The target is a GIY-YIG domain-containing protein from Spirochaetota.

Target sequence: MSELKCKLVFDGYWKEKNIINVPEQTGIYCVYTYTINEINKKQKLTIHKLIFIGFSENARTSVLQHETSGEFKKYQGDRQKICYSFAPLDKIHSEQVKLALIISLNPIANSDVVKKFDYDKTQISTEGQNNLMKSEIILSKNV

Starting binder sequence: SFLDEDDEDDDDDYDDDEEADKLFGGKKLTPRQKLEYRVLKRAKRIYRKEGLTLEQFMTLFNAMLAQLN

All structures and effects described here are computed predictions, and binding has not been measured.

Trial 1 makes the replacement G25->K in the loop after the binder's first helix, and predicted affinity is essentially unchanged. The glycine only grazes target G12. The lysine lies against target D11, G12 and W14, forms a salt bridge with D11, and shares a backbone hydrogen bond with Y13. Nearby, binder L29 loses contact with target N18. The added contacts bring no net advantage, and the starting design remains the baseline.

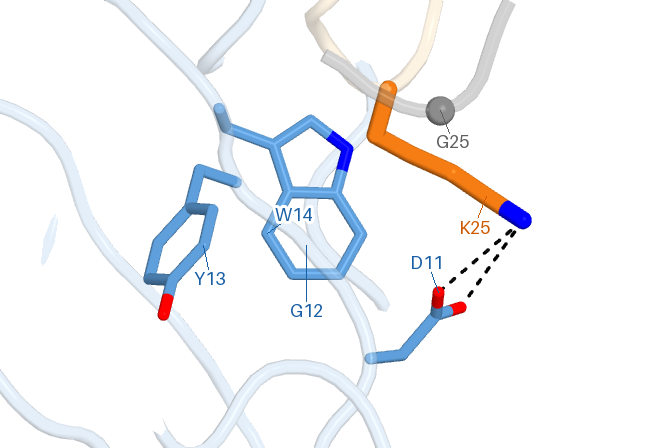
G25->K is shown with target D11, G12, Y13 and W14, with the old side chain in gray, the new one in orange and target residues in blue. The close-ups each come from a single predicted structure, whose polar contacts are dashed; the discussion ignores those that don't recur across predictions.

In trial 2, A20->E in the binder's first helix is favored by the calculation. The alanine makes a backbone hydrogen bond to target Q43, whereas the glutamate forms a salt bridge with target K15 and rests against I36. A longer, acidic side chain plausibly suits this spot because it can both reach the lysine's charge and cover a nonpolar neighbor. Binder K27 and L29 also gain contacts with target N18 and N21, respectively, although binder Q33 loses its hydrogen bond to N21 and binder L23 leaves target K44. This design becomes the baseline.

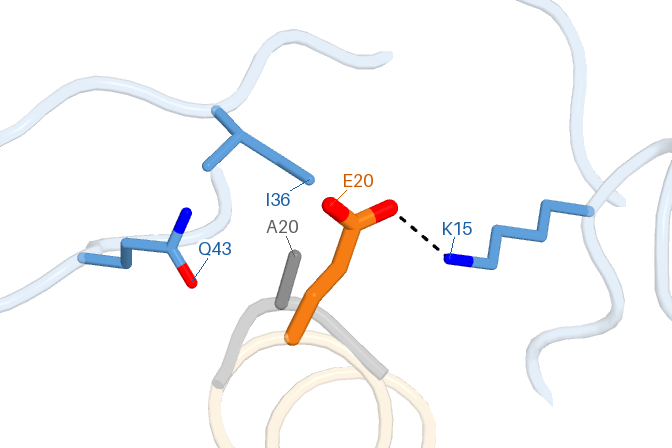
A20->E is shown with target K15, I36 and Q43.

Trial 3 tests Y47->H in the binder's second helix, and predicted affinity decreases. The tyrosine covers target T68 and S69, while the histidine reaches only T68. Binder Y37 also loses contact with target E16. The smaller, more polar ring probably covers this helical surface less well, and Y47 is retained.

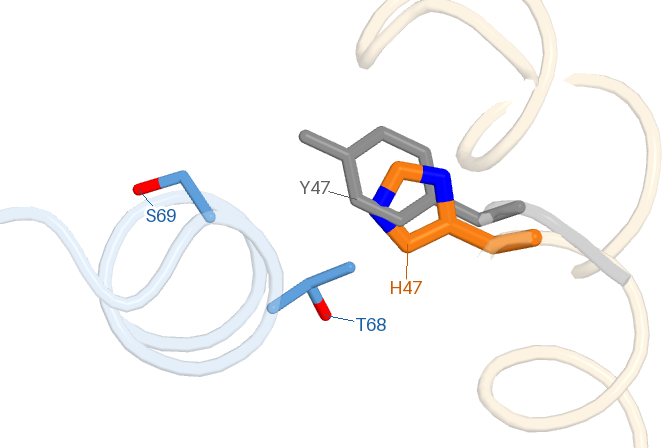
Y47->H is shown with target T68 and S69.

The calculation disfavors L29->M, the replacement in trial 4, in the loop leading into the binder's second helix. Leucine contacts target N18 and N21, but methionine keeps only N18. Neighboring binder K27 loses its contact and backbone hydrogen bond with N18 as well. The branched shape of leucine may help seat this loop in a way that a flexible, unbranched chain does not. L29 stays.

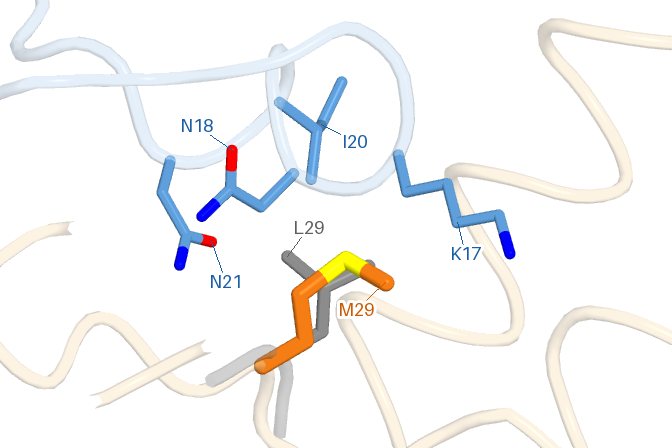
L29->M is shown with target K17, N18, I20 and N21.

In trial 5, L40->D in the binder's second helix sharply decreases predicted affinity. The leucine sits against target I19 and L64, which form a hydrophobic patch. With aspartate, the calculation finds no reliable placement for the binder, so new contacts cannot be described. A likely cause is the cost of stripping water from a short, charged side chain at a site where these nonpolar residues offer it no partner. The replacement is discarded.

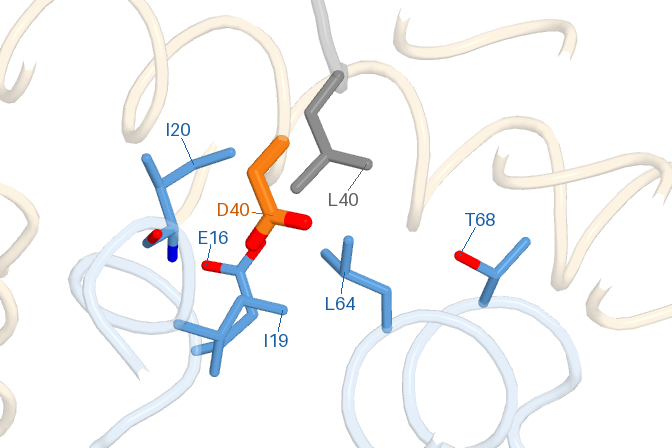
L40->D is shown with the variant superimposed on the earlier design's pose, beside target E16, I19, I20, L64 and T68.

Trial 6 introduces D17->Y in the acidic loop before the binder's first helix, and it is disfavored by the calculation. The aspartate has only a marginal contact with target Q43, and the tyrosine an equally marginal one with target K17. The clearer losses lie elsewhere: binder Y14 leaves target K17, and binder K27 no longer touches or hydrogen bonds to target N18. The bulky ring may disturb how the loops settle, but its own contacts do not explain the result. The baseline is unchanged.

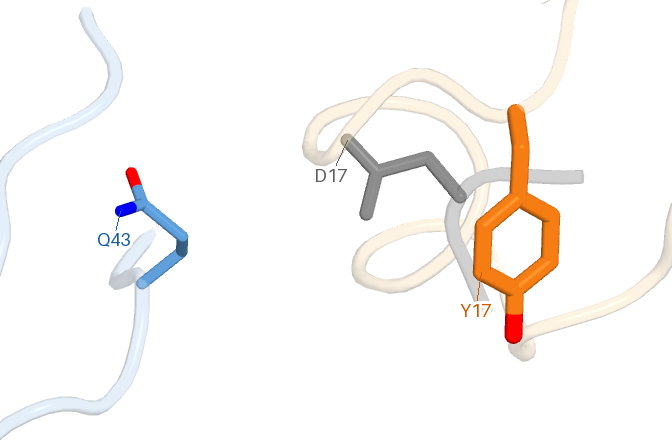
D17->Y is shown with target Q43.

With L23->M in the binder's first helix, trial 7 produces a large decrease in predicted affinity. The leucine rests against target Q43, whereas the methionine contacts target Y13, K15 and L45, a surface that binder F24 already occupies in the starting design. F24 loses its contact with target I36 and its backbone hydrogen bond with Y13, and binder Y14 loses target K17. The methionine appears to compete with its aromatic neighbor for the same site, which would explain why so conservative a replacement costs so much. L23 is kept.

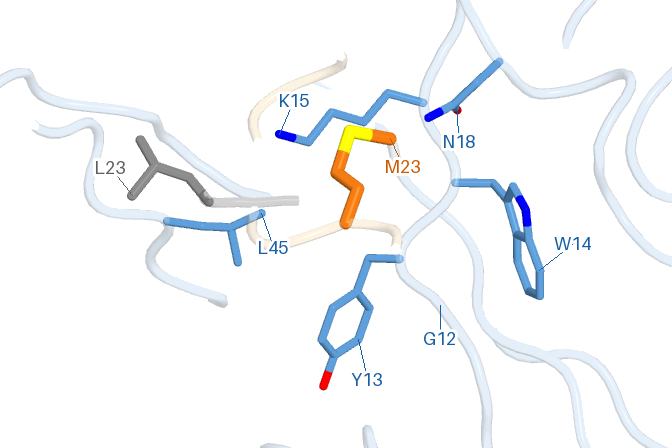
L23->M is shown with the old binder superimposed on the new pose, beside target G12, Y13, W14, K15, N18 and L45.

Trial 8 examines G25->N in the binder loop, and predicted affinity decreases. The glycine lightly brushes target G12 and Q129, while the asparagine settles against G12 and W14. Binder K27 loses its contact with G12 and its salt bridge with target D11, and the backbone hydrogen bond between binder F24 and target Y13 disappears. New backbone hydrogen bonds from binder D13 and Y14 to target K17 do not compensate. The lysine tolerated in trial 1, on the earlier baseline, pairs with D11 itself; asparagine may displace K27 without supplying that charge. G25 remains.

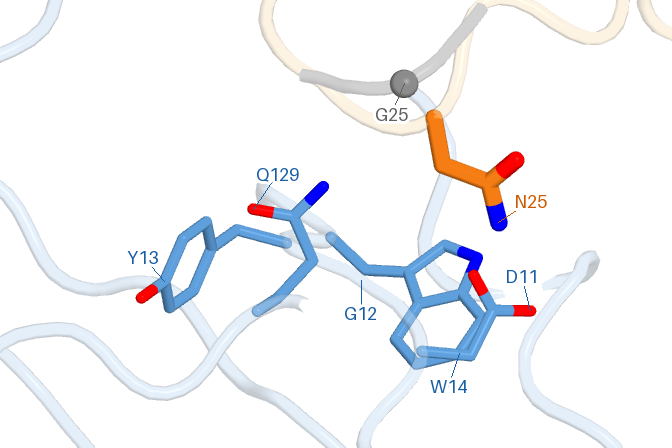
G25->N is shown with target D11, G12, Y13, W14 and Q129.

The calculation is indifferent to D17->N in trial 9. Like the aspartate, the asparagine in this binder loop only skims target Q43. Binder D21 loses its salt bridge with target K15, with no evident penalty. The negative charge at position 17 therefore seems dispensable, but removing it offers no advantage and the baseline stands.

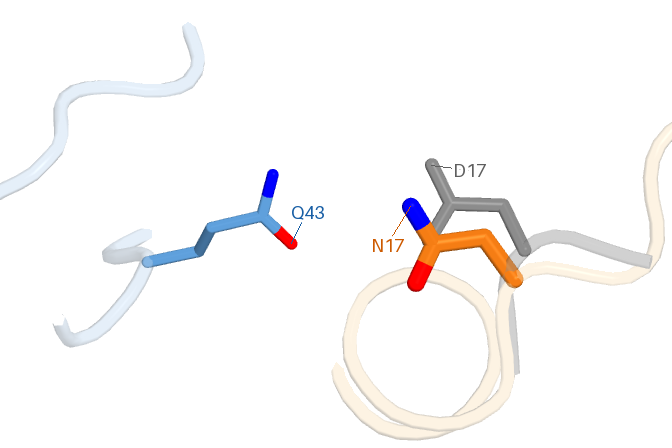
D17->N is shown with target Q43.

In trial 10, L54->D in the binder's third helix is disfavored by the calculation. The leucine lies across target Q65, T68 and S69, whereas the aspartate makes only glancing contact with Q65 and S69. These target residues are polar, but their carbon atoms can still support a nonpolar side chain, and the shorter, charged aspartate probably gives up that packing. It is not carried forward.

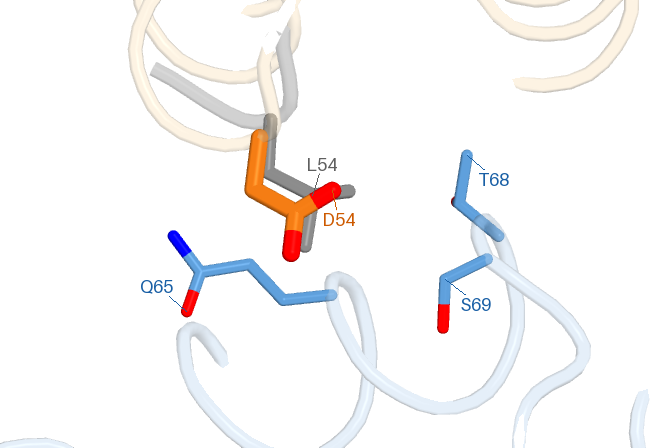
L54->D is shown with target Q65, T68 and S69.

Trial 11 places L54->N at the same position, and predicted affinity again decreases. The asparagine holds on to target Q65 but not T68 or S69, and binder L40 loses contact with target I19. Since the neutral amide is disfavored along with the acid, charge alone is unlikely to be the cause. Both results point to a need for the nonpolar bulk of leucine, which is retained.

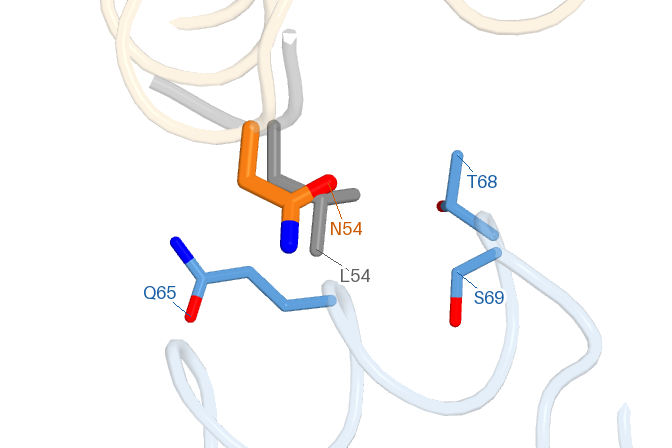
L54->N is shown with target Q65, T68 and S69.

F57->W, also in the binder's third helix, leaves predicted affinity about the same in trial 12. The phenylalanine contacts target T68, and the larger tryptophan extends to target L64 as well. At the same time, binder L54 loses T68 and binder M58 loses target Q65. The larger ring seems to gain surface at its neighbors' expense, and the baseline keeps F57.

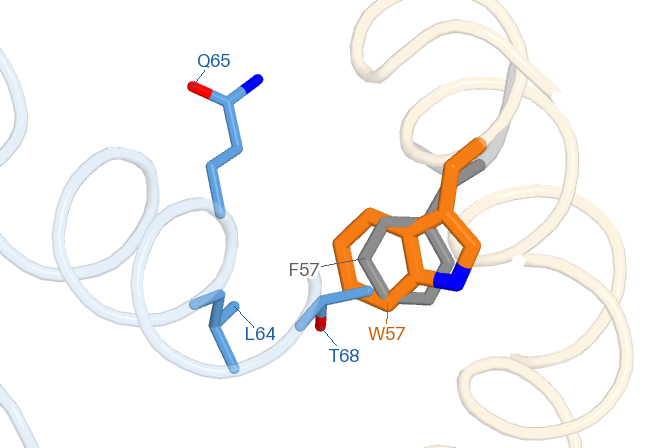
F57->W is shown with target L64, Q65 and T68.

Trial 13 returns to the binder's middle loop with L29->Y, which the calculation disfavors. The tyrosine contacts target K17 in place of N18 and N21. Binder K27 loses N18, binder Y14 loses K17, and binder F24 loses its backbone hydrogen bond with target Y13. Methionine and tyrosine both give up N21 and draw K27 away from N18, suggesting that the fit of leucine matters more here than hydrophobicity or size alone. L29 is again retained.

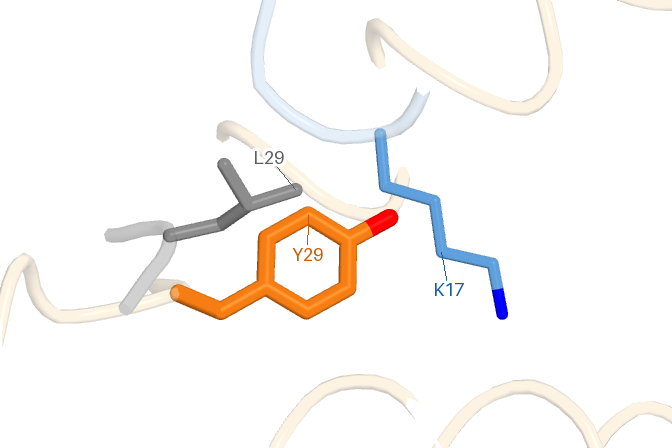
L29->Y is shown with the old binder superimposed on the new pose, beside target K17.

In trial 14, D11->N in the binder's acidic N-terminal loop has no appreciable effect on predicted affinity. Neither side chain makes a persistent contact with the target, so the charge has no evident partner to lose. The contact between binder L40 and target I19 drops out without apparent cost. The replacement is not adopted.

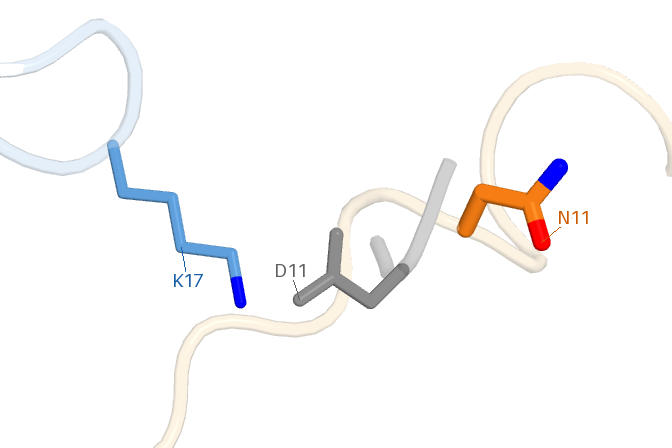
Binder D11->N is shown with target K17.

Predicted affinity holds steady with K28->S, the binder loop replacement in trial 15. The lysine makes only slight contact with target N21, while the serine hydrogen bonds to N21 through its backbone. Binder L40 again loses target I19. A backbone bond needs no particular side chain, which may be why a long basic residue and a short polar one fare alike. K28 stays in the baseline.

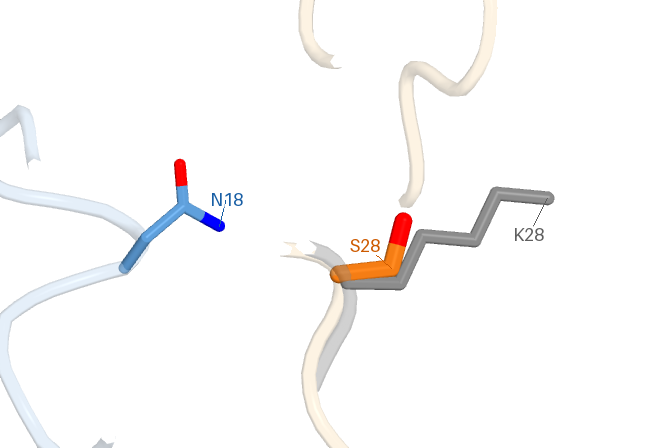
K28->S is shown with target N18.

Trial 16 makes the replacement L40->F in the binder's second helix, and predicted affinity increases. The phenylalanine contacts target I19 and L64, as the leucine does, but its broader ring probably fills the hydrophobic patch more completely. This reading agrees with the heavy penalty for aspartate at the same position. Binder Y37 gains contact with target I20. Binder K44 trades its salt bridge with target E16 for a hydrogen bond to the backbone of target E67, which brings it near the like charge of target K73. The backbone hydrogen bond between binder F24 and target Y13 is lost, so that bond is evidently not essential. This design becomes the baseline.

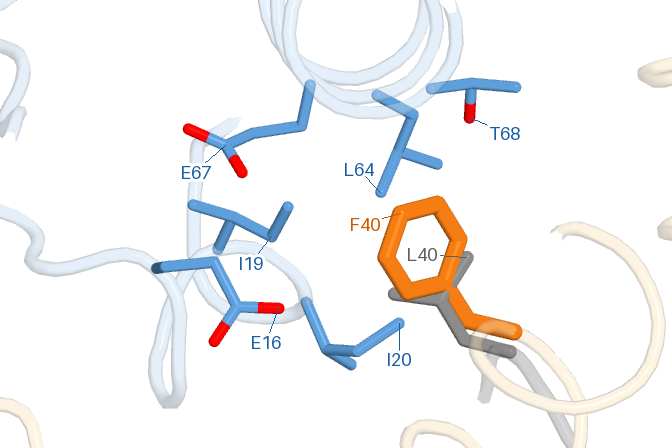
L40->F is shown with target E16, I19, I20, L64, E67 and T68.

In trial 17, D17->R is neither favored nor disfavored by the calculation. In this baseline the aspartate has no lasting contact with the target, and the arginine comes near the positive charge of target K15. Any repulsion appears minor, perhaps because a side chain in this binder loop can remain in solvent. Position 17 thus tolerates acidic, neutral and basic polar residues, though tyrosine is disfavored. D17 is kept.

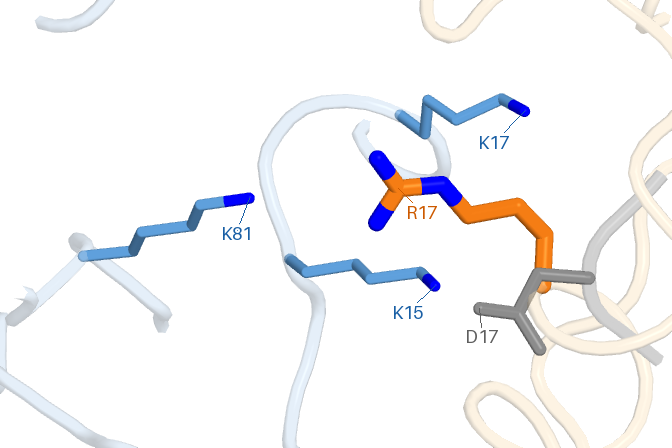
D17->R is shown with target K15, K17 and K81.

Trial 18 tests D12->W in the binder's N-terminal loop, and predicted affinity shows little change. Neither the aspartate nor the tryptophan engages the target consistently. A large aromatic side chain presumably adds nothing without a surface to rest against, and the baseline is retained.

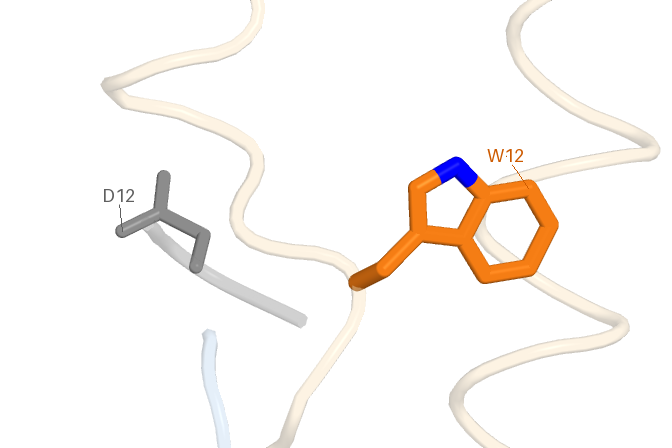
D12->W is shown with the old binder superimposed on the new pose, and no target residue is close enough to be drawn.

The best design overall is A20->E/L40->F. Its predicted affinity is much higher than that of the starting design, and its interface is modeled with confidence.

Final binder sequence: SFLDEDDEDDDDDYDDDEEEDKLFGGKKLTPRQKLEYRVFKRAKRIYRKEGLTLEQFMTLFNAMLAQLN

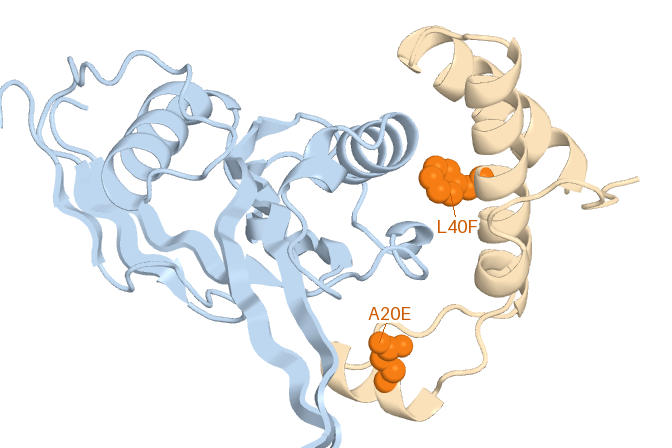
The whole final complex is shown with the target in pale blue, the binder in pale orange and the side chains that differ from the start as orange spheres.

For this target, the predictions favor a large hydrophobic side chain at binder position 40, against target I19 and L64, with phenylalanine the best of those tried. Along the target helix bearing Q65, T68 and S69, they favor tyrosine at binder position 47 and leucine at 54, while either phenylalanine or tryptophan serves at 57. On the other side of the interface, they favor glutamate at binder position 20, paired with target K15, and leucine at 23 beside F24. Binder F24, itself never varied, covers target Y13, K15, Y34, I36 and L45. In the connecting loop, leucine is preferred at 29, against target N18 and N21, and glycine suffices at 25, leaving binder K27 to pair with target D11.

The predictions weigh most heavily against aspartate at binder position 40 and methionine at 23. They also disfavor short polar residues at 54, histidine at 47, methionine or tyrosine at 29, asparagine at 25 and tyrosine at 17. The replacements tried at binder positions 11, 12 and 28, and the polar ones at 17, make little difference. Added contacts are not enough in themselves to raise predicted affinity, particularly when they come at the expense of a neighbor's hold on the target.